# Redesigning a minibinder against phosphoglycolate phosphatase

The target was phosphoglycolate phosphatase from Burkholderiaceae.

Target sequence: MGRAFDVAPDNARYAELRQEFLREYESALCVDSSLFPGMDDTLQHLEQRGIRWGIVTNKFARFTLPLVQALKLSERAACVVSGDTTPFSKPHPAPLLHALSCASVDASAAMYVGDDQRDIEAGRAAGMRTVVASYGYLGNGVPYQQWGADAVVHCPSELLSLIAN

Starting minibinder: MSEESREEFKKDMLELLRQIIRTGKTEGIEVKQPLPPSVEELKELFAETYDKLWEVAREEGLSELEFARAFTMLWQFLKKKVEQ

The predicted pose of the binder on its target:
Amino acid sequence: MGRAFDVAPDNARYAELRQEFLREYESALCVDSSLFPGMDDTLQHLEQRGIRWGIVTNKFARFTLPLVQALKLSERAACVVSGDTTPFSKPHPAPLLHALSCASVDASAAMYVGDDQRDIEAGRAAGMRTVVASYGYLGNGVPYQQWGADAVVHCPSELLSLIAN
Amino acid sequence: MSEESREEFKKDMLELLRQIIRTGKTEGIEVKQPLPPSVEELKELFAETYDKLWEVAREEGLSELEFARAFTMLWQFLKKKVEQ
């Protein structure tokens, strides 16, 4: 709700070692919702390669699920984890561990992409590779260069560059 | 909830998790102790009990991801009952 007019970062996770990929997806609340520019193309490329992806957000399901459906992502995502799916929210690893379980992916074979320090903390605690989406809403706190992520992407298509051949 | 009731509920949570792990389902499971009065208190009980829940899962031979599945099942089962 607080980001209704900001394009929430769309994140894809690279799973090259085991071909699995999870994504945090936090969308602006709007009537004519759309994906962050370049993200749908990126998701299509991941899907063409057989890489699975998902959404993990601290927003509650009553806000998340209608938006995911409106963006026509419900059947494409391997999982959608809302803020009330588990008893804990990021930075606790539980939401990400649930997403990995839902997608049947080992943490070591997955990456978590986020635009908040809590995303990076949660991903590390879950044992995943962590990636900052610098194009997202980064907040007013610690600069993202200090969050300890394994990589940074400046647009969605750069996620494809993190996928090893 | 009183301190005694909270401790009894935490013990019930461990047994409920064992049942979920062993059966793979929540159907037919009965909660023996009074439910916490809110989802917020239920979250606190989960936070206080997390390490013991994980210990139960390890004793049952679960991987971390298998625990995550059973843990989430327990949470959603209890959350639904608290909300009713």

All structures and binding changes here came from a computer model's assessment of predicted interfaces, and none was measured.

## E64L

Replacing Glu64 in the binder's third helix with leucine left predicted binding about level with the starting design, which was retained. Both side chains rested against target Leu97. Leucine is the more natural partner for a hydrophobic residue, but glutamate's methylene groups may already have supplied a similar contact.

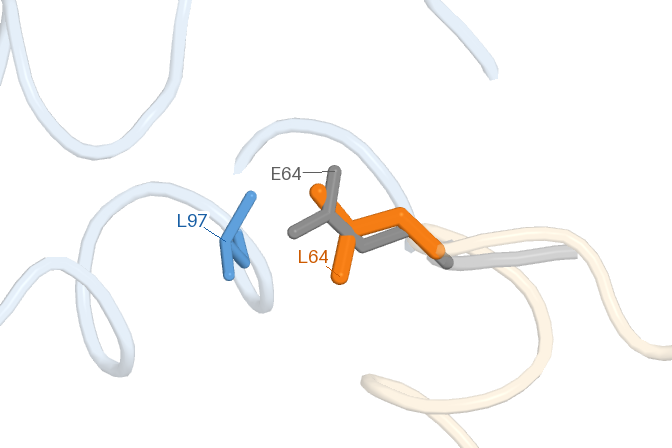
E64L beside target Leu97, with the old side chain in gray, the new one in orange and target residues in blue. Throughout, dashed lines are the polar contacts of just the one model drawn; some don't hold up in repeat predictions, and the text doesn't count them.

## L65Y+A68F

This pair scored far below the starting design and was dropped. Binder Leu65 had touched target Leu97 and Leu100 and made a backbone hydrogen bond with Ser101, while binder Ala68 also met Leu97. With both replaced, the model could not place the binder reliably. The aromatic rings may have crowded the target helix, though their separate effects were unknown.

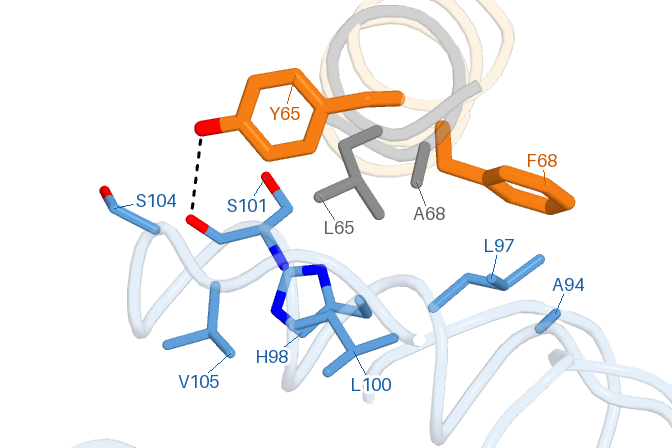
L65Y+A68F with target Ala94, Leu97, His98, Leu100, Ser101, Ser104 and Val105.

## A47F

With A47F in its second helix, the binder was predicted to bind more weakly, so alanine stayed. The old methyl group and the new ring both contacted Phe88 in a target loop. The added bulk found no new partner, suggesting that alanine already suited the space.

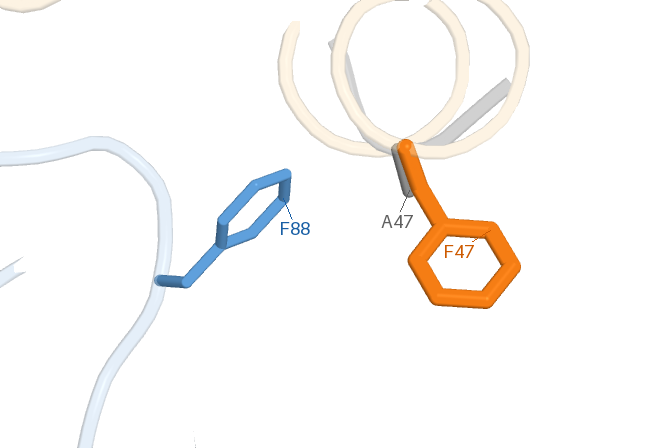
A47F next to target Phe88.

## R58K+L62V+E64L+E83Q

Together, these replacements outperformed the starting design in silico and became the best design so far. Binder Leu64 met target Leu97, as glutamate had, and positions 58, 62 and 83 made no consistent target contact before or after. Elsewhere, binder Lys79 added a hydrogen bond to the backbone of target Asp84. Since E64L alone had been neutral, the other replacements probably contributed, but none could be singled out.

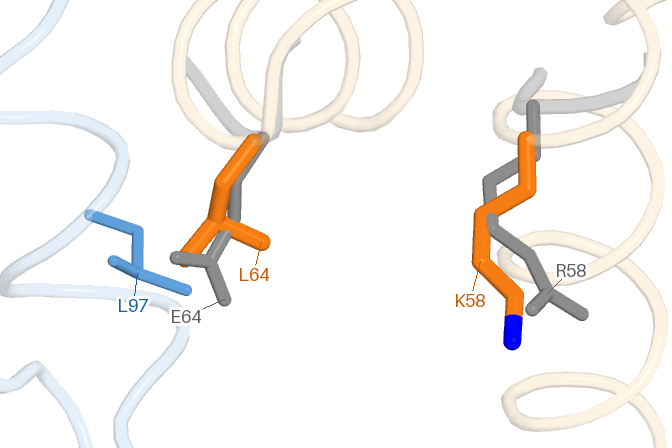
E64L and R58K from this design, shown with target Leu97.

## F71H

Computed binding went up with F71H, which was carried forward. In the binder's third helix, histidine lay against target Pro87 and Phe88 just as phenylalanine had, while binder Phe46 lost touch with Phe88. A smaller, more polar ring may have fitted this loop better, although the contacts alone did not explain the gain.

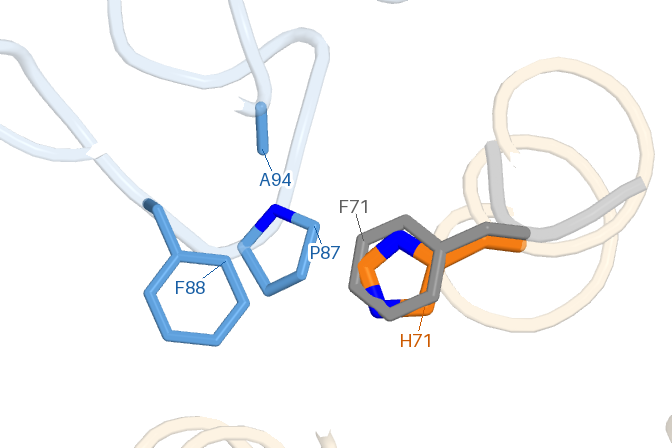
F71H among target Pro87, Phe88 and Ala94.

## W54L+L64I

W54L+L64I brought a predicted gain, and both replacements joined the best design so far. Binder position 54, in the second helix, had no persistent target contact as either residue, and Ile64 took over leucine's contact with target Leu97. Isoleucine's branching or a change in the binder's internal packing could have helped, but the two effects were not separated.

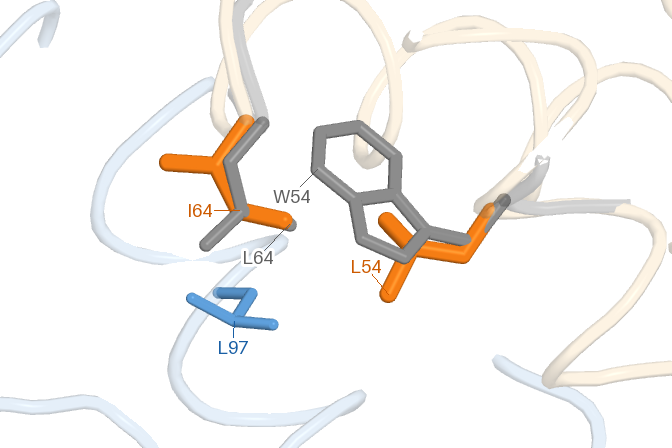
L64I and W54L, shown with target Leu97.

## K43R+A47I

This design underperformed the best design so far in silico and was set aside. Binder Lys43 had only grazed target Pro87, whereas arginine pressed against it and hydrogen-bonded to its backbone. Binder Ile47 kept alanine's contact with target Phe88. The new hydrogen bond thus did not secure a gain, and the earlier A47F result suggested that bulk at position 47 might have been a cost.

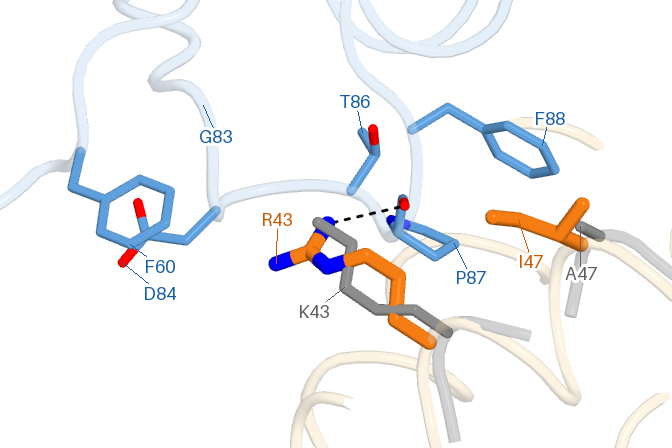
K43R+A47I with target Phe60, Gly83, Asp84, Thr86, Pro87 and Phe88.

## A47W+I64V

A large predicted loss followed A47W+I64V, and neither was kept. Binder Ala47 and Ile64 had touched target Phe88 and Leu97, respectively, but the new complex was too uncertain for contacts to be assigned. Tryptophan fitted the pattern of larger residues faring poorly at position 47, though the shorter valine could also have mattered.

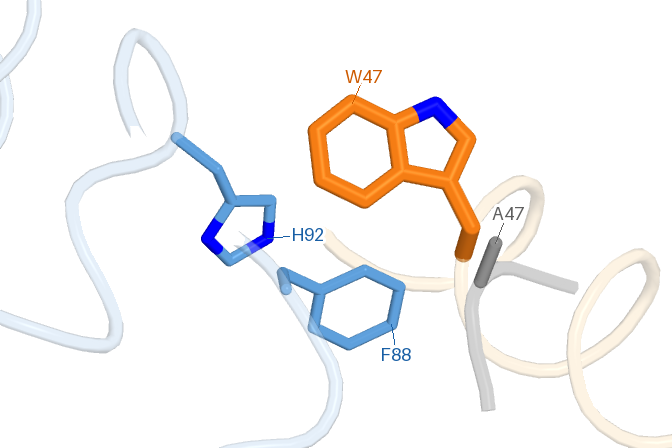
A47W from this design, near target Phe88 and His92.

## K43L

The K43L design scored far below the best design so far and was discarded. Binder Lys43 had merely brushed target Pro87, yet with leucine no dependable binding arrangement emerged. So faint a contact did not explain the loss; a long, charged side chain may have suited the rim of the interface.

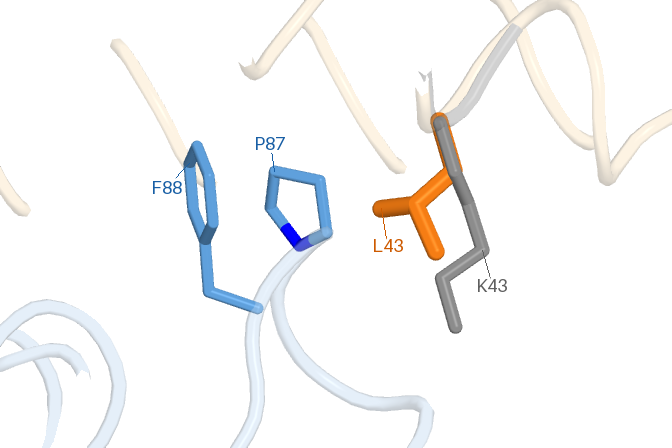
K43L laid onto the earlier design's pose, beside target Pro87 and Phe88.

## R69M

Computed binding went down sharply with R69M, so the binder's third helix kept its arginine. Arg69 had only skimmed target Ser101, while methionine settled against both His98 and Ser101. However, binder Lys79 lost its salt bridge with target Asp84, hinting that closer local contact came at a price elsewhere.

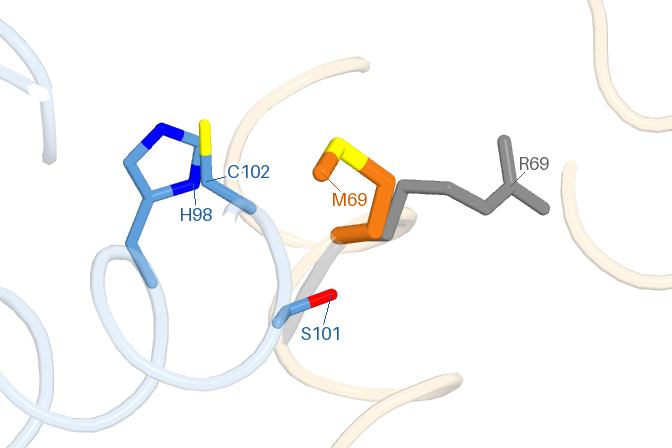
R69M with target His98, Ser101 and Cys102.

## K43W+I64W+L65T+W75M

This combination heavily underperformed in silico and was not retained. Binder Lys43 had sat at the edge of target Pro87, Ile64 against Leu97, and Leu65 against Leu100 and Ser101. Binder Trp75 had covered target Thr86 and Pro87 and hydrogen-bonded to the Asp84 and Thr86 backbone. The model found no trustworthy placement for the variant. Methionine lacks tryptophan's ring NH donor, but that was only one possible cause.

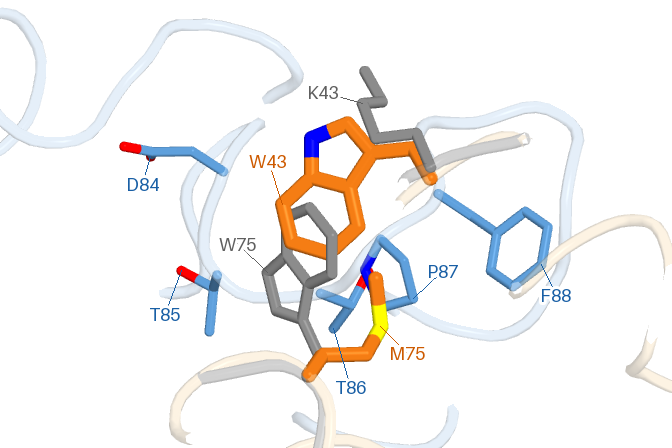
W75M and K43W laid onto the earlier design's pose, with target Asp84, Thr85, Thr86, Pro87 and Phe88.

## F46Y+R69M

The binder carrying F46Y+R69M was predicted to bind much more weakly and was dropped. In its second helix, Tyr46 preserved phenylalanine's contact with target Pro87, and Met69 again reached target His98 and Ser101. Binder Ala47, however, parted from target Phe88. Because R69M alone had caused a large predicted loss, this said little about tyrosine.

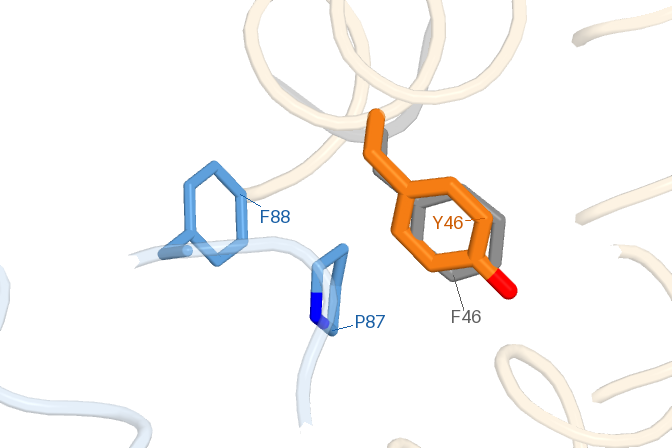
F46Y from this design, beside target Pro87 and Phe88.

## W75H

W75H gave a predicted loss, leaving tryptophan in place. Binder His75 still touched target Thr86 and Pro87, but hydrogen-bonded to the backbone of Thr85 instead of Asp84 and Thr86. Binder Thr72 also gained contact with Thr85. Histidine can donate a hydrogen bond, but its smaller ring probably matched this loop less well.

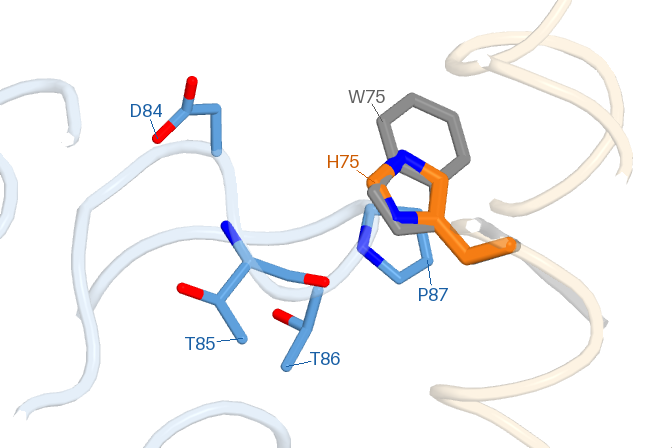
W75H along target Asp84, Thr85, Thr86 and Pro87.

## A47L

With A47L, computed binding fell far below the best design so far, and alanine again remained. Leucine still touched target Phe88, but the salt bridge between binder Lys79 and target Asp84 disappeared. As with the other enlargements here, extra volume may have disturbed how the binder sat on the loop.

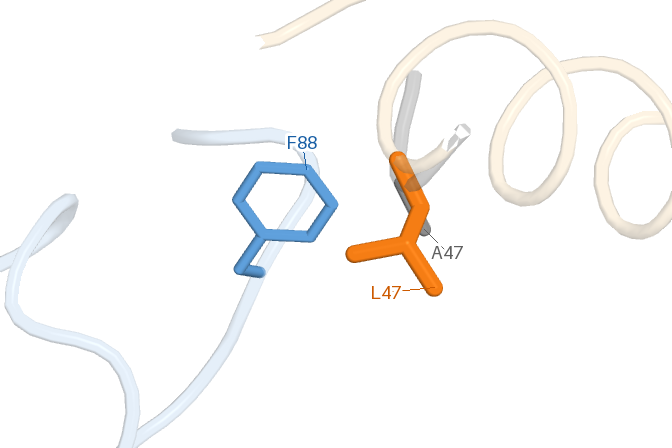
A47L next to target Phe88.

## H71L

H71L produced a large predicted loss and was not adopted. Leucine maintained histidine's contacts with target Pro87 and Phe88, but binder Ala47 no longer reached Phe88. Taken with F71H, this suggested a preference for a flat, compact, somewhat polar ring over purely hydrophobic side chains.

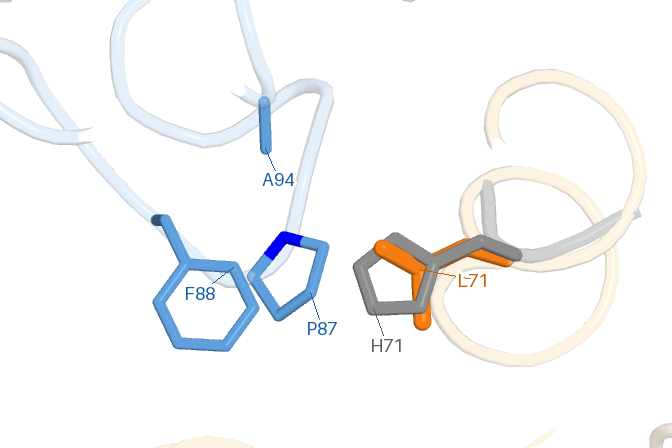
H71L among target Pro87, Phe88 and Ala94.

## K43R+Y50L+I64R+R69K

These replacements scored well below the best design so far, a large drop, and were discarded. Binder Arg43 only grazed target Pro87 and Phe88, and Lys69, like arginine, just skimmed Ser101. In the binder's second helix, Leu50 kept tyrosine's contact with target Phe88 but lost His92.

Binder Arg64 still met target Leu97, reached Ala126 and hydrogen-bonded to the Ala125 backbone, while binder Leu65 traded its packing against Ser101 for Leu97. Losing the tyrosine ring or putting a charge beside Leu97 could have hurt, but neither was isolated.

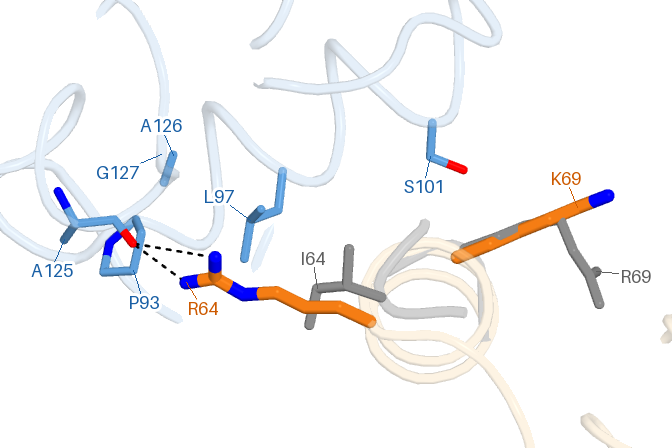
I64R and R69K from this design, with target Pro93, Leu97, Ser101, Ala125, Ala126 and Gly127.

## What the predictions favored

The best design overall carried W54L+R58K+L62V+E64I+F71H+E83Q. It was predicted to bind far more tightly than the starting design, with a confidently modelled interface.

Final minibinder: MSEESREEFKKDMLELLRQIIRTGKTEGIEVKQPLPPSVEELKELFAETYDKLLEVAKEEGVSILEFARAHTMLWQFLKKKVQQ

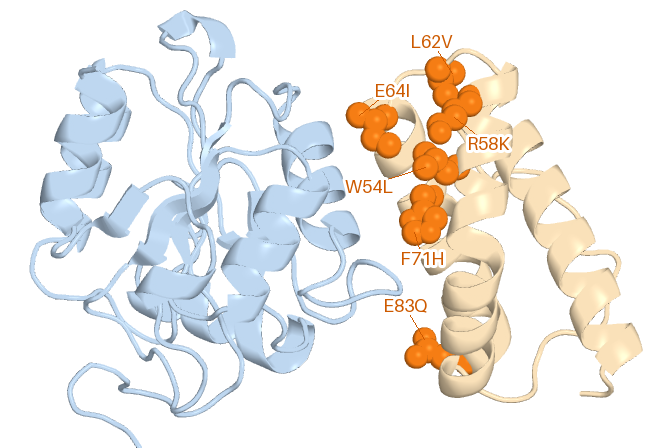
The final complex, with the target in pale blue, the binder in pale orange and side chains that differ from the start as orange spheres.

Around target Pro87 and Phe88, the predictions favored a small residue at binder position 47 and histidine at 71, the only replacement to give a predicted gain by itself. Binder Phe46 and Tyr50 completed this aromatic patch, with Tyr50 also reaching target His92. Along target Asp84 to Thr86, the binder supplied hydrogen-bond donors to the backbone through Trp75, Gln76 and Lys79, the last also forming a salt bridge with Asp84.

On the target helix, the favored design set nonpolar Ile64 and Ala68 against Leu97, Leu65 against Leu100 and Ser101, and a hydrogen-bonding Thr72 against His98. Gln76, Lys79 and Thr72 were never varied, so their roles rested on modelled contacts alone.

The predictions argued against enlarging binder Ala47, shrinking Trp75, putting leucine at 71 or introducing aromatic rings at both 65 and 68. They also favored keeping the positively charged Lys43 and Arg69 over hydrophobic replacements, however slight their direct contacts appeared.